The target was the UPF0260 protein BFR47_06695 from Pseudomonadota.

Target sequence: MQADFWYTKSLEEMSDGEWEALCDGCGKCCLNKLIDEDTDELVHTNVACELLNTHSCACSDYGNRFAKVPDCLKITRDKLDDYYWLPSTCAYRLLAEGQSLPSWHPLRTGSKSAMHKAGQSVRGKVVPESRAGNWEDHIITWAR

Starting minibinder: NSAREAAELLAEIERLLRILGGYPPSDDLVRRYYERATERVARGGMSLRRQRRRIRILRKLIESAAREAAQ

Computed backbone of the complex, before any changes:
């Protein structure tokens, strides 16, 4: 992995390892969403995917996630034209928009600690699917 | 009558906006949801239960956006 590759490489030039390292591990993409039938708005919830570890904000079975969760998000270089549906803090979205990584990003700080302290992960803010009940009671705005 | 009840619900949401986030709402999602929901309520043909659901969801959005802005 080349040092500072997010400054020196285009998205197309990145290795698969560099591409995967862009993910800050915030967990926002693992939250369930509703499409409101009366307004056509996409509304986020704090109801977390069954595989998400709500403390580490990491997928508990990353290798099998697509088999266990068919709707699981896969972010690829050739589908970044739709990056606007990603969280506003997502490195993939930021770099596709020509922006820099946030100062708290794990690639810049060496760990996820600054991200969690800045309130930019789902840690402590979510409920698992099994405990959620009615998802309309879990509507949020901070994961957009 | 359902038109009167709809007007009362919309008035309640305007009071909530003024207390929590200002009126008109500055948050893009809250504003879009507010505009679309109030248009659907005003158009009629929506049951009171669905109207109350729209107001409940809008309240959740307003409260979440206000909490986010306060950080």
């Amino acid at each position: 992995m080349q040092a500072d590759f997010w400054y020196t490489k285009s998205l197309e030039e990145m290795s698969d390892g560099e591409w995967e390292a862009l993910c800050d591990g915030c967990g926002k993409c693992c939250l369930n969403k509703l499409i409101d039938e009366d307004t056509d708005e996409l509304v986020h919830t704090n109801v977390a995917c069954e595989l998400l570890n709500t403390h580490s904000c990491a997928c508990s079975d990353y290798g099998n996630r697509f088999a266990k969760v068919p709707d699981c998000l896969k972010i690829t270089r050739d589908k970044l034209d739709d990056y606007y549906w990603l969280p506003s803090t997502c490195a993939y979205r930021l770099l596709a928009e020509g922006q820099s990584l946030p100062s708290w990003h794990p690639l810049r700080t060496g760990s996820k600690s600054a991200m969690h302290k800045a309130g930019q992960s789902v840690r402590g803010k979510v409920v698992p699917e099994s405990r959620a009940g009615n998802w309309e009671d879990h509507i949020i705005t901070w994961a957009r | 009558n359902s038109a009167r009840e709809a007007a009362e619900l919309l008035a309640e949401i305007e009071r909530l906006l003024r207390i929590l986030g200002g009126y008109p709402p500055s948050d893009d999602l809250v504003r879009r949801y507010y505009e679309r929901a109030t248009e659907r309520v005003a158009r009629g043909g929506m049951s009171l239960r669905r109207q109350r659901r729209r107001i409940r969801i809008l309240r959740k959005l307003i409260e979440s956006a206000a909490r986010e802005a306060a950080q």

All structures and binding effects described here were computed rather than measured, and would need to be confirmed by experiment.

The first variant, carrying binder substitutions Arg40Met and Glu68Lys, was predicted to impair binding. In the starting design, Arg40 in helix 2 formed a salt bridge with target Asp38, while Glu68 in helix 3 hydrogen-bonded to target Thr141, lay against Trp142 and paired with Arg144. The variant could not be placed reliably on the target. Removing one charge and reversing another may have cost both salt bridges.

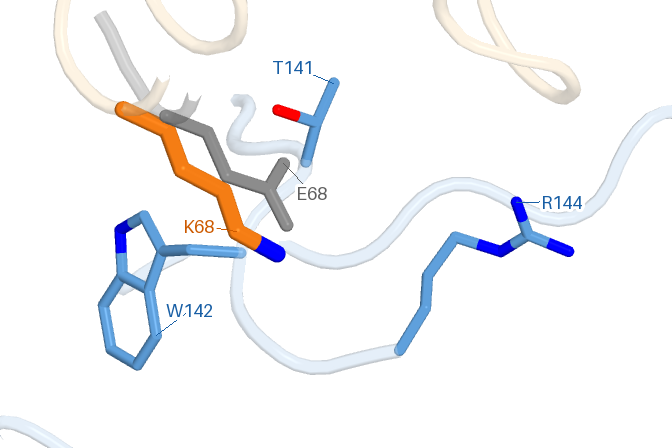
Glu68Lys beside target Thr141, Trp142 and Arg144, with the old side chain in gray, the new one in orange and target residues in blue. These views use one predicted model apiece and draw its polar contacts as dashes; only those that persist from model to model count as bonds in the text.

Asp27Tyr, Arg50Asn and Leu61Arg together were predicted to impair binding. Binder loop residue Asp27 had paired with target Arg144; in helix 3, Arg50 had paired with target Asp38 and Leu61 had rested on target Ile139. No dependable binding geometry emerged, though lost charge pairs and an arginine at a hydrophobic contact were plausible causes.

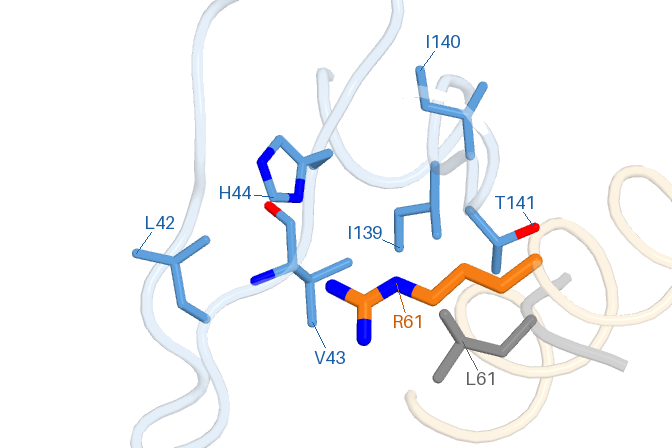
Leu61Arg, laid onto the earlier design's pose, near target Val43, Ile139 and Thr141.

Arg49Glu, in helix 3, was predicted to improve binding and gave the new running best. Neither side chain touched the target consistently, so direct contacts did not explain the gain.

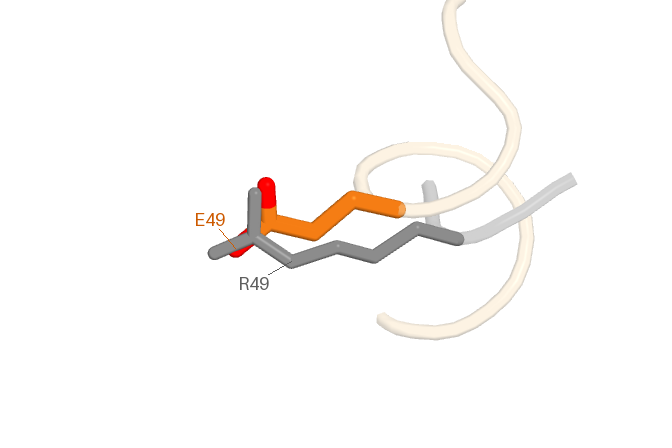
Arg49Glu, with no target residue close enough to be drawn.

Combining Leu29Asn, Tyr33His and Arg54Gln greatly impaired predicted binding. In helix 2 of the running best, Leu29 lay against target Glu41, and Tyr33 hydrogen-bonded to target Asp36 while also touching Thr39 and Glu41. Binder Arg54, in helix 3, formed salt bridges with target Asp36 and Asp38. The variant's position on the target was uncertain, and the loss could not be assigned to one substitution.

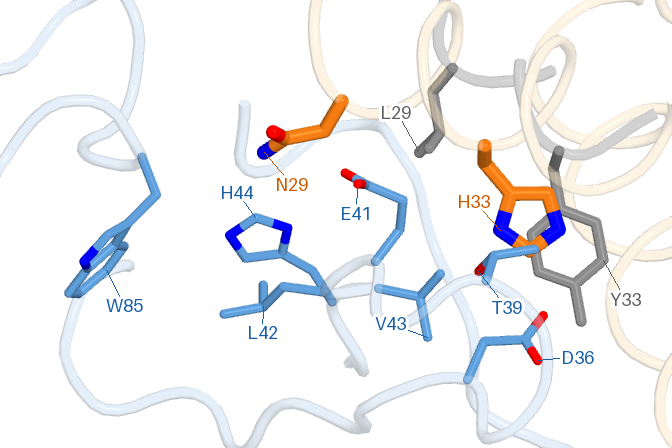
Tyr33His and Leu29Asn near target Asp36, Thr39, Glu41 and Val43.

Leu29Phe was predicted to impair binding. The larger ring kept the contact with target Glu41 and also reached Val43 and Arg144. This broader contact offered no clear reason for the loss.

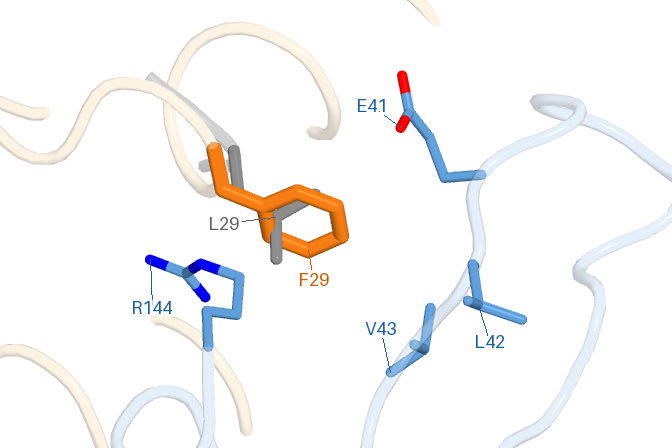
Leu29Phe beside target Glu41, Leu42, Val43 and Arg144.

Leu29Phe paired with Arg54Lys was predicted to improve binding, and both were carried forward. Phe29 lay against target Glu41 and Arg144, and Lys54 preserved the salt bridges to target Asp36 and Asp38. Elsewhere in the binder, Arg40 gained packing against target Asp38, Arg53 paired with target Asp36, and Ile57 exchanged contact with target Glu136 for Val43. Because Leu29Phe alone had been unfavorable, Arg54Lys made the difference in this background, perhaps because the smaller cation let its neighbors settle differently.

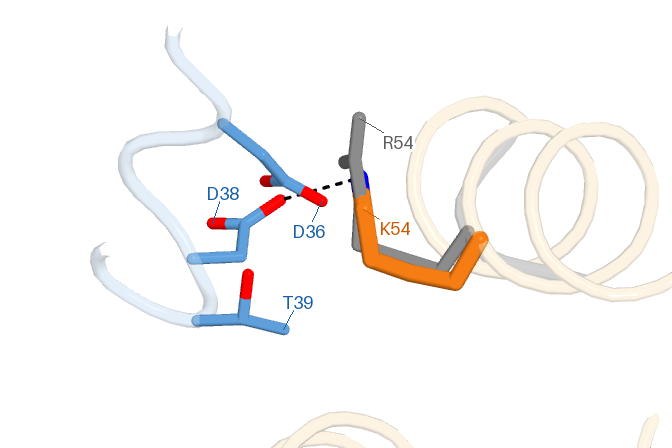
Arg54Lys beside target Asp36, Asp38 and Thr39.

A variant with Arg36Val and Lys60Leu was predicted to impair binding. Arg36, in helix 2, had hydrogen-bonded to the backbone of target Thr39 and paired with Glu41, whereas valine only touched Thr39. In helix 3, Leu60 kept contact with target Ile139 but not Asp137. Binder Tyr33 and Ile57 also lost packing against target Asp36 and Val43, respectively. Long, positive side chains probably suited these acidic surroundings better.

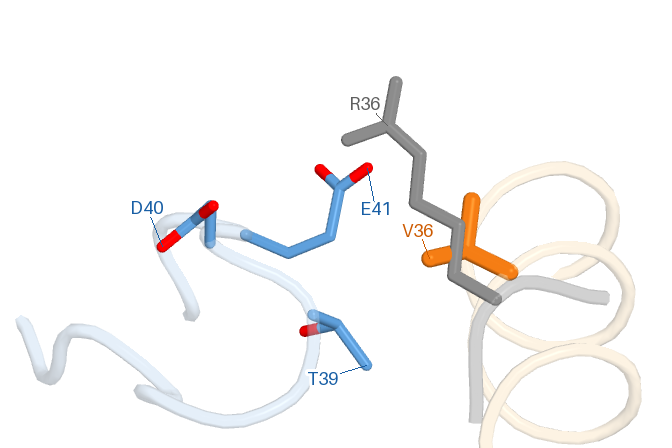
Arg36Val beside target Thr39, Asp40 and Glu41.

Tyr33His on its own was predicted to impair binding severely, and no reliable complex was obtained. The shorter histidine probably could not both hydrogen-bond to target Asp36 and cover Thr39 and Glu41 as tyrosine had. This suggested that it had also contributed to the earlier loss alongside Leu29Asn and Arg54Gln.

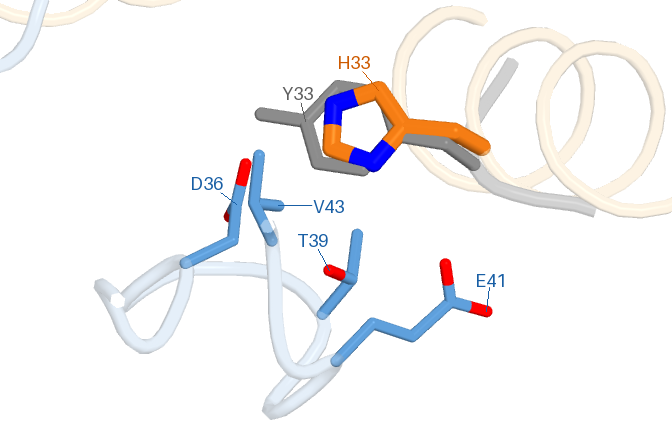
Tyr33His near target Asp36, Thr39, Glu41 and Val43.

With Ala37Gly and Glu68Gln, predicted binding was greatly impaired. Binder position 37, in helix 2, only grazed target Thr39 with either residue, while Gln68 stayed against target Trp142 and added a hydrogen bond to Thr141. Binder Arg50 and Arg53 gained salt bridges to target Glu37, but Arg53 lost its bridge to target Asp36, and binder Met46 and Lys54 lost packing against target Asp38 and Asp36, respectively. These mixed changes did not readily explain so large a loss; glycine may have destabilized the helix.

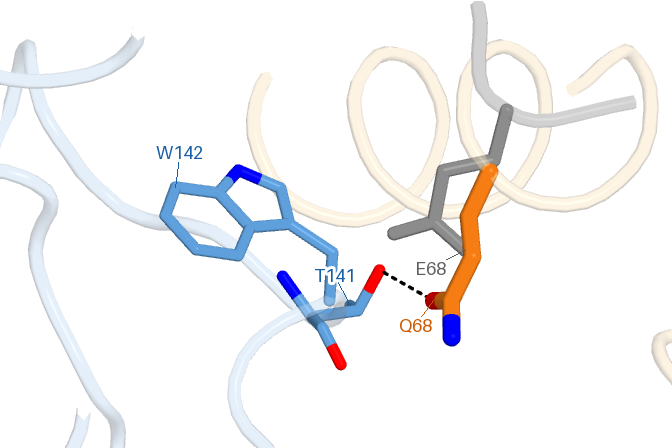
Glu68Gln beside target Thr141 and Trp142.

The combination of Phe29Tyr, Tyr33Asn and Ile57Leu was predicted to impair binding severely. It altered binder residues that had covered target Glu41 and Arg144 (Phe29), Asp36, Thr39 and Glu41 (Tyr33), and Val43 and Ile139 (Ile57, in helix 3). The complex was too uncertain for new contacts to be assigned. Given the Tyr33His result, removal of the Tyr33 ring was a likely contributor.

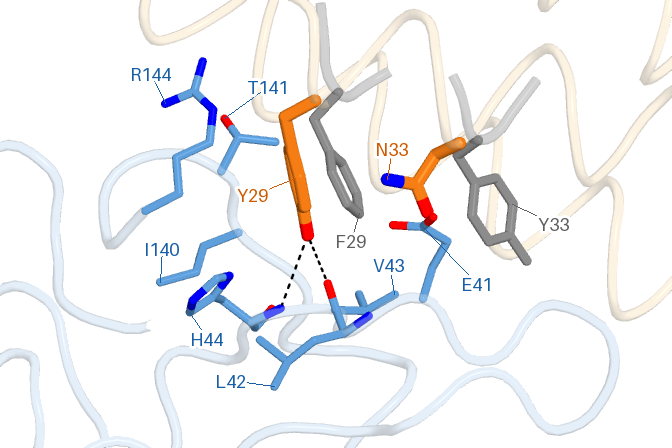
Phe29Tyr and Tyr33Asn near target Glu41, Val43 and Arg144.

Together, Ala6Ser, Pro24Met and Glu68Asp were predicted to improve binding, and all entered the running best. Position 6, in helix 1, made no lasting target contact. Loop residue Met24 reached target Arg144, which proline had not, and Asp68 traded packing against target Trp142 for a hydrogen bond to Thr141. Binder Arg50 and Lys60 gained salt bridges to target Glu37 and Asp137, respectively, and Ile57 regained target Glu136, although target Asp36 lost its bridge to binder Arg53 and its packing with Lys54. The flexible methionine may have extended the interface, but its effect was not isolated.

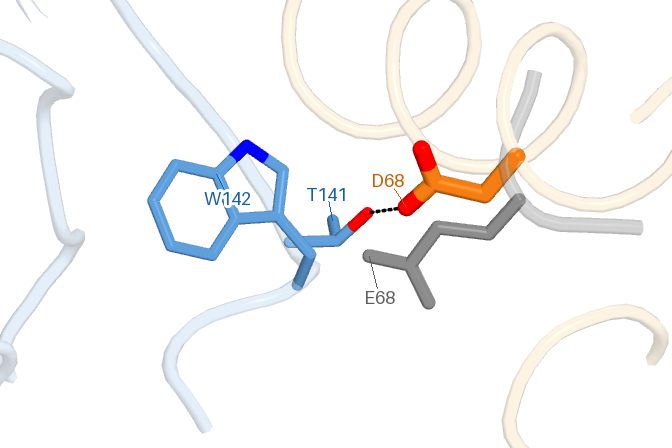
Glu68Asp beside target Thr141 and Trp142.

Tyr34Glu with Leu61Met improved predicted binding, and both were retained. Position 34, in helix 2, had no persistent target contact, and Met61 touched target Val43, Ile139 and Thr141 just as leucine had. Binder Met24 gained contact with target Thr141, and binder Lys60 hydrogen-bonded to the backbone of target Glu136. Meanwhile, Thr141 lost its packing with binder Ser64 and its hydrogen bond with Asp68. Methionine may have adapted better to this largely nonpolar patch, though either substitution could have been responsible.

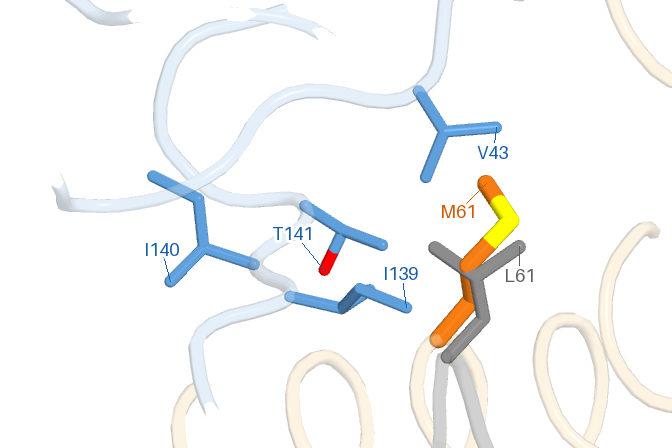
Leu61Met beside target Val43, Ile139, Ile140 and Thr141.

For Met46His and Arg50His, the prediction was a large impairment of binding. Loop residue His46 replaced packing against target Asp38 with a hydrogen bond, and His50 made hydrogen bonds in place of salt bridges to target Glu37 and Asp38. Binder Tyr33 also lost its hydrogen bond to target Asp36 and its contact with Glu41. Histidine, being mostly neutral, probably complemented this acidic loop poorly.

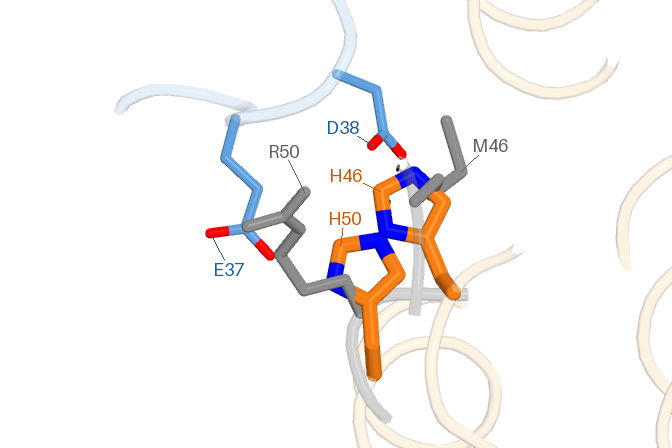
Arg50His and Met46His beside target Glu37 and Asp38.

Met24Glu, Phe29Leu and Arg36Glu were jointly predicted to impair binding greatly, leaving no trustworthy placement on the target. In the running best, Met24 and Phe29 both touched target Arg144, and Arg36 paired with target Glu41. Reversing the charge at position 36 could have turned that attraction into repulsion, with altered packing at the other positions possibly adding to the cost.

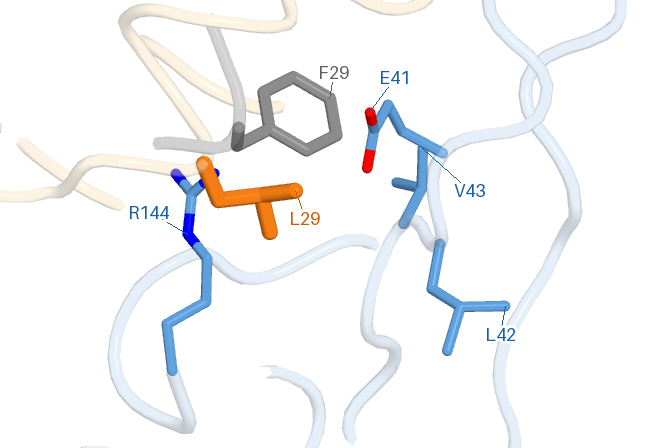
Phe29Leu near target Glu41, Leu42, Val43 and Arg144.

Glu14Leu with Asp68Glu left predicted binding about the same, and the running best was kept. Position 14, in helix 1, did not steadily engage the target, and either acidic residue at position 68 lay against target Trp142.

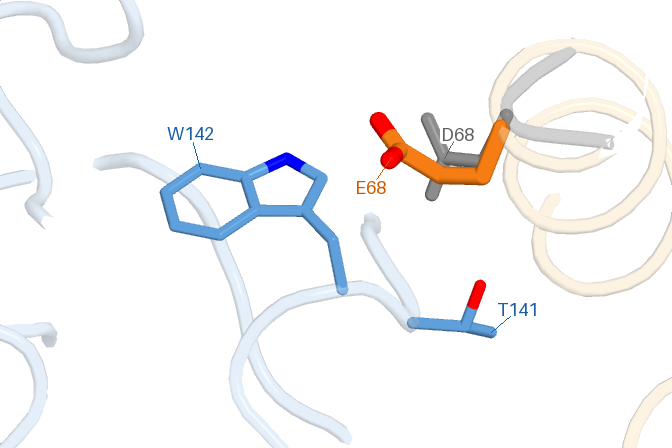
Asp68Glu beside target Thr141 and Trp142.

Phe29Met and Tyr33Asn together were predicted to impair binding severely. Met29 preserved contact with target Glu41 and Arg144, but Asn33 touched only target Thr39, losing Asp36 and Glu41. Binder Arg50 lost its packing against target Glu37 and its bridge to Asp38, and binder Lys60 lost its hydrogen bond to target Glu136. The small amide appeared unable to replace tyrosine, although it was not tested alone.

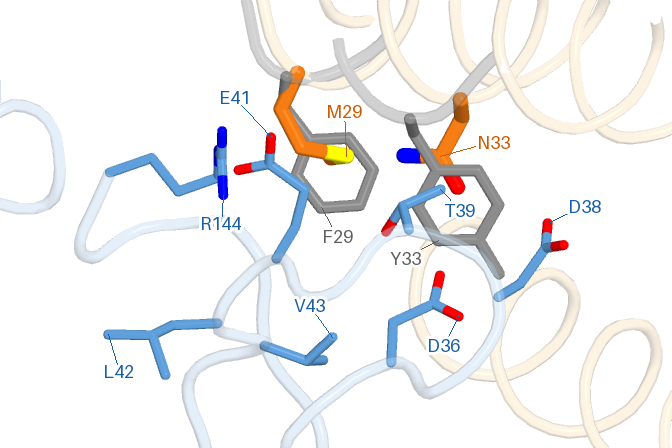
Tyr33Asn and Phe29Met near target Asp36, Thr39, Glu41 and Arg144.

The best design overall carried Ala6Ser, Pro24Met, Leu29Phe, Tyr34Glu, Arg49Glu, Arg54Lys, Leu61Met and Glu68Asp. It was predicted to bind far better than the starting design, through a confidently modelled interface.

Final sequence: NSARESAELLAEIERLLRILGGYMPSDDFVRRYEERATERVARGGMSLERQRRKIRILRKMIESAARDAAQ

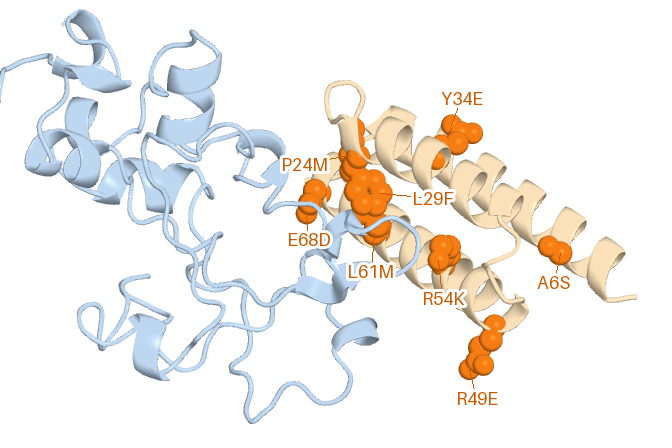
The final complex, with the target in pale blue, the binder in pale orange and the substituted side chains as orange spheres.

Against this target, the predictions favored a positively charged face on binder helices 2 and 3. Binder Arg32 and Arg36 met target Glu41; Arg40, Arg50 and Lys54 met the target's acidic stretch from Asp36 to Asp38; and Arg53, Arg56 and Lys60 met target Glu136 and Asp137. The clearest single preference was for binder Tyr33, which combined ring packing with a hydrogen bond to target Asp36. Hydrophobic binder residues Ile57 and Met61 covered target Val43 and Ile139, and the small, polar Ser64 hydrogen-bonded to target Thr141. Target Arg144 was engaged by binder Met24, Asp27 and Phe29, the last favored only together with Lys54. Binder position 68 appeared to accept either acidic residue.

The predictions argued against replacing Tyr33. They also disfavored variants that removed positive charge at binder positions 36, 40, 50, 54 or 60, placed arginine at 61 or glycine at 37, or removed the acid at 27 or 68, although those substitutions were only tested in combinations.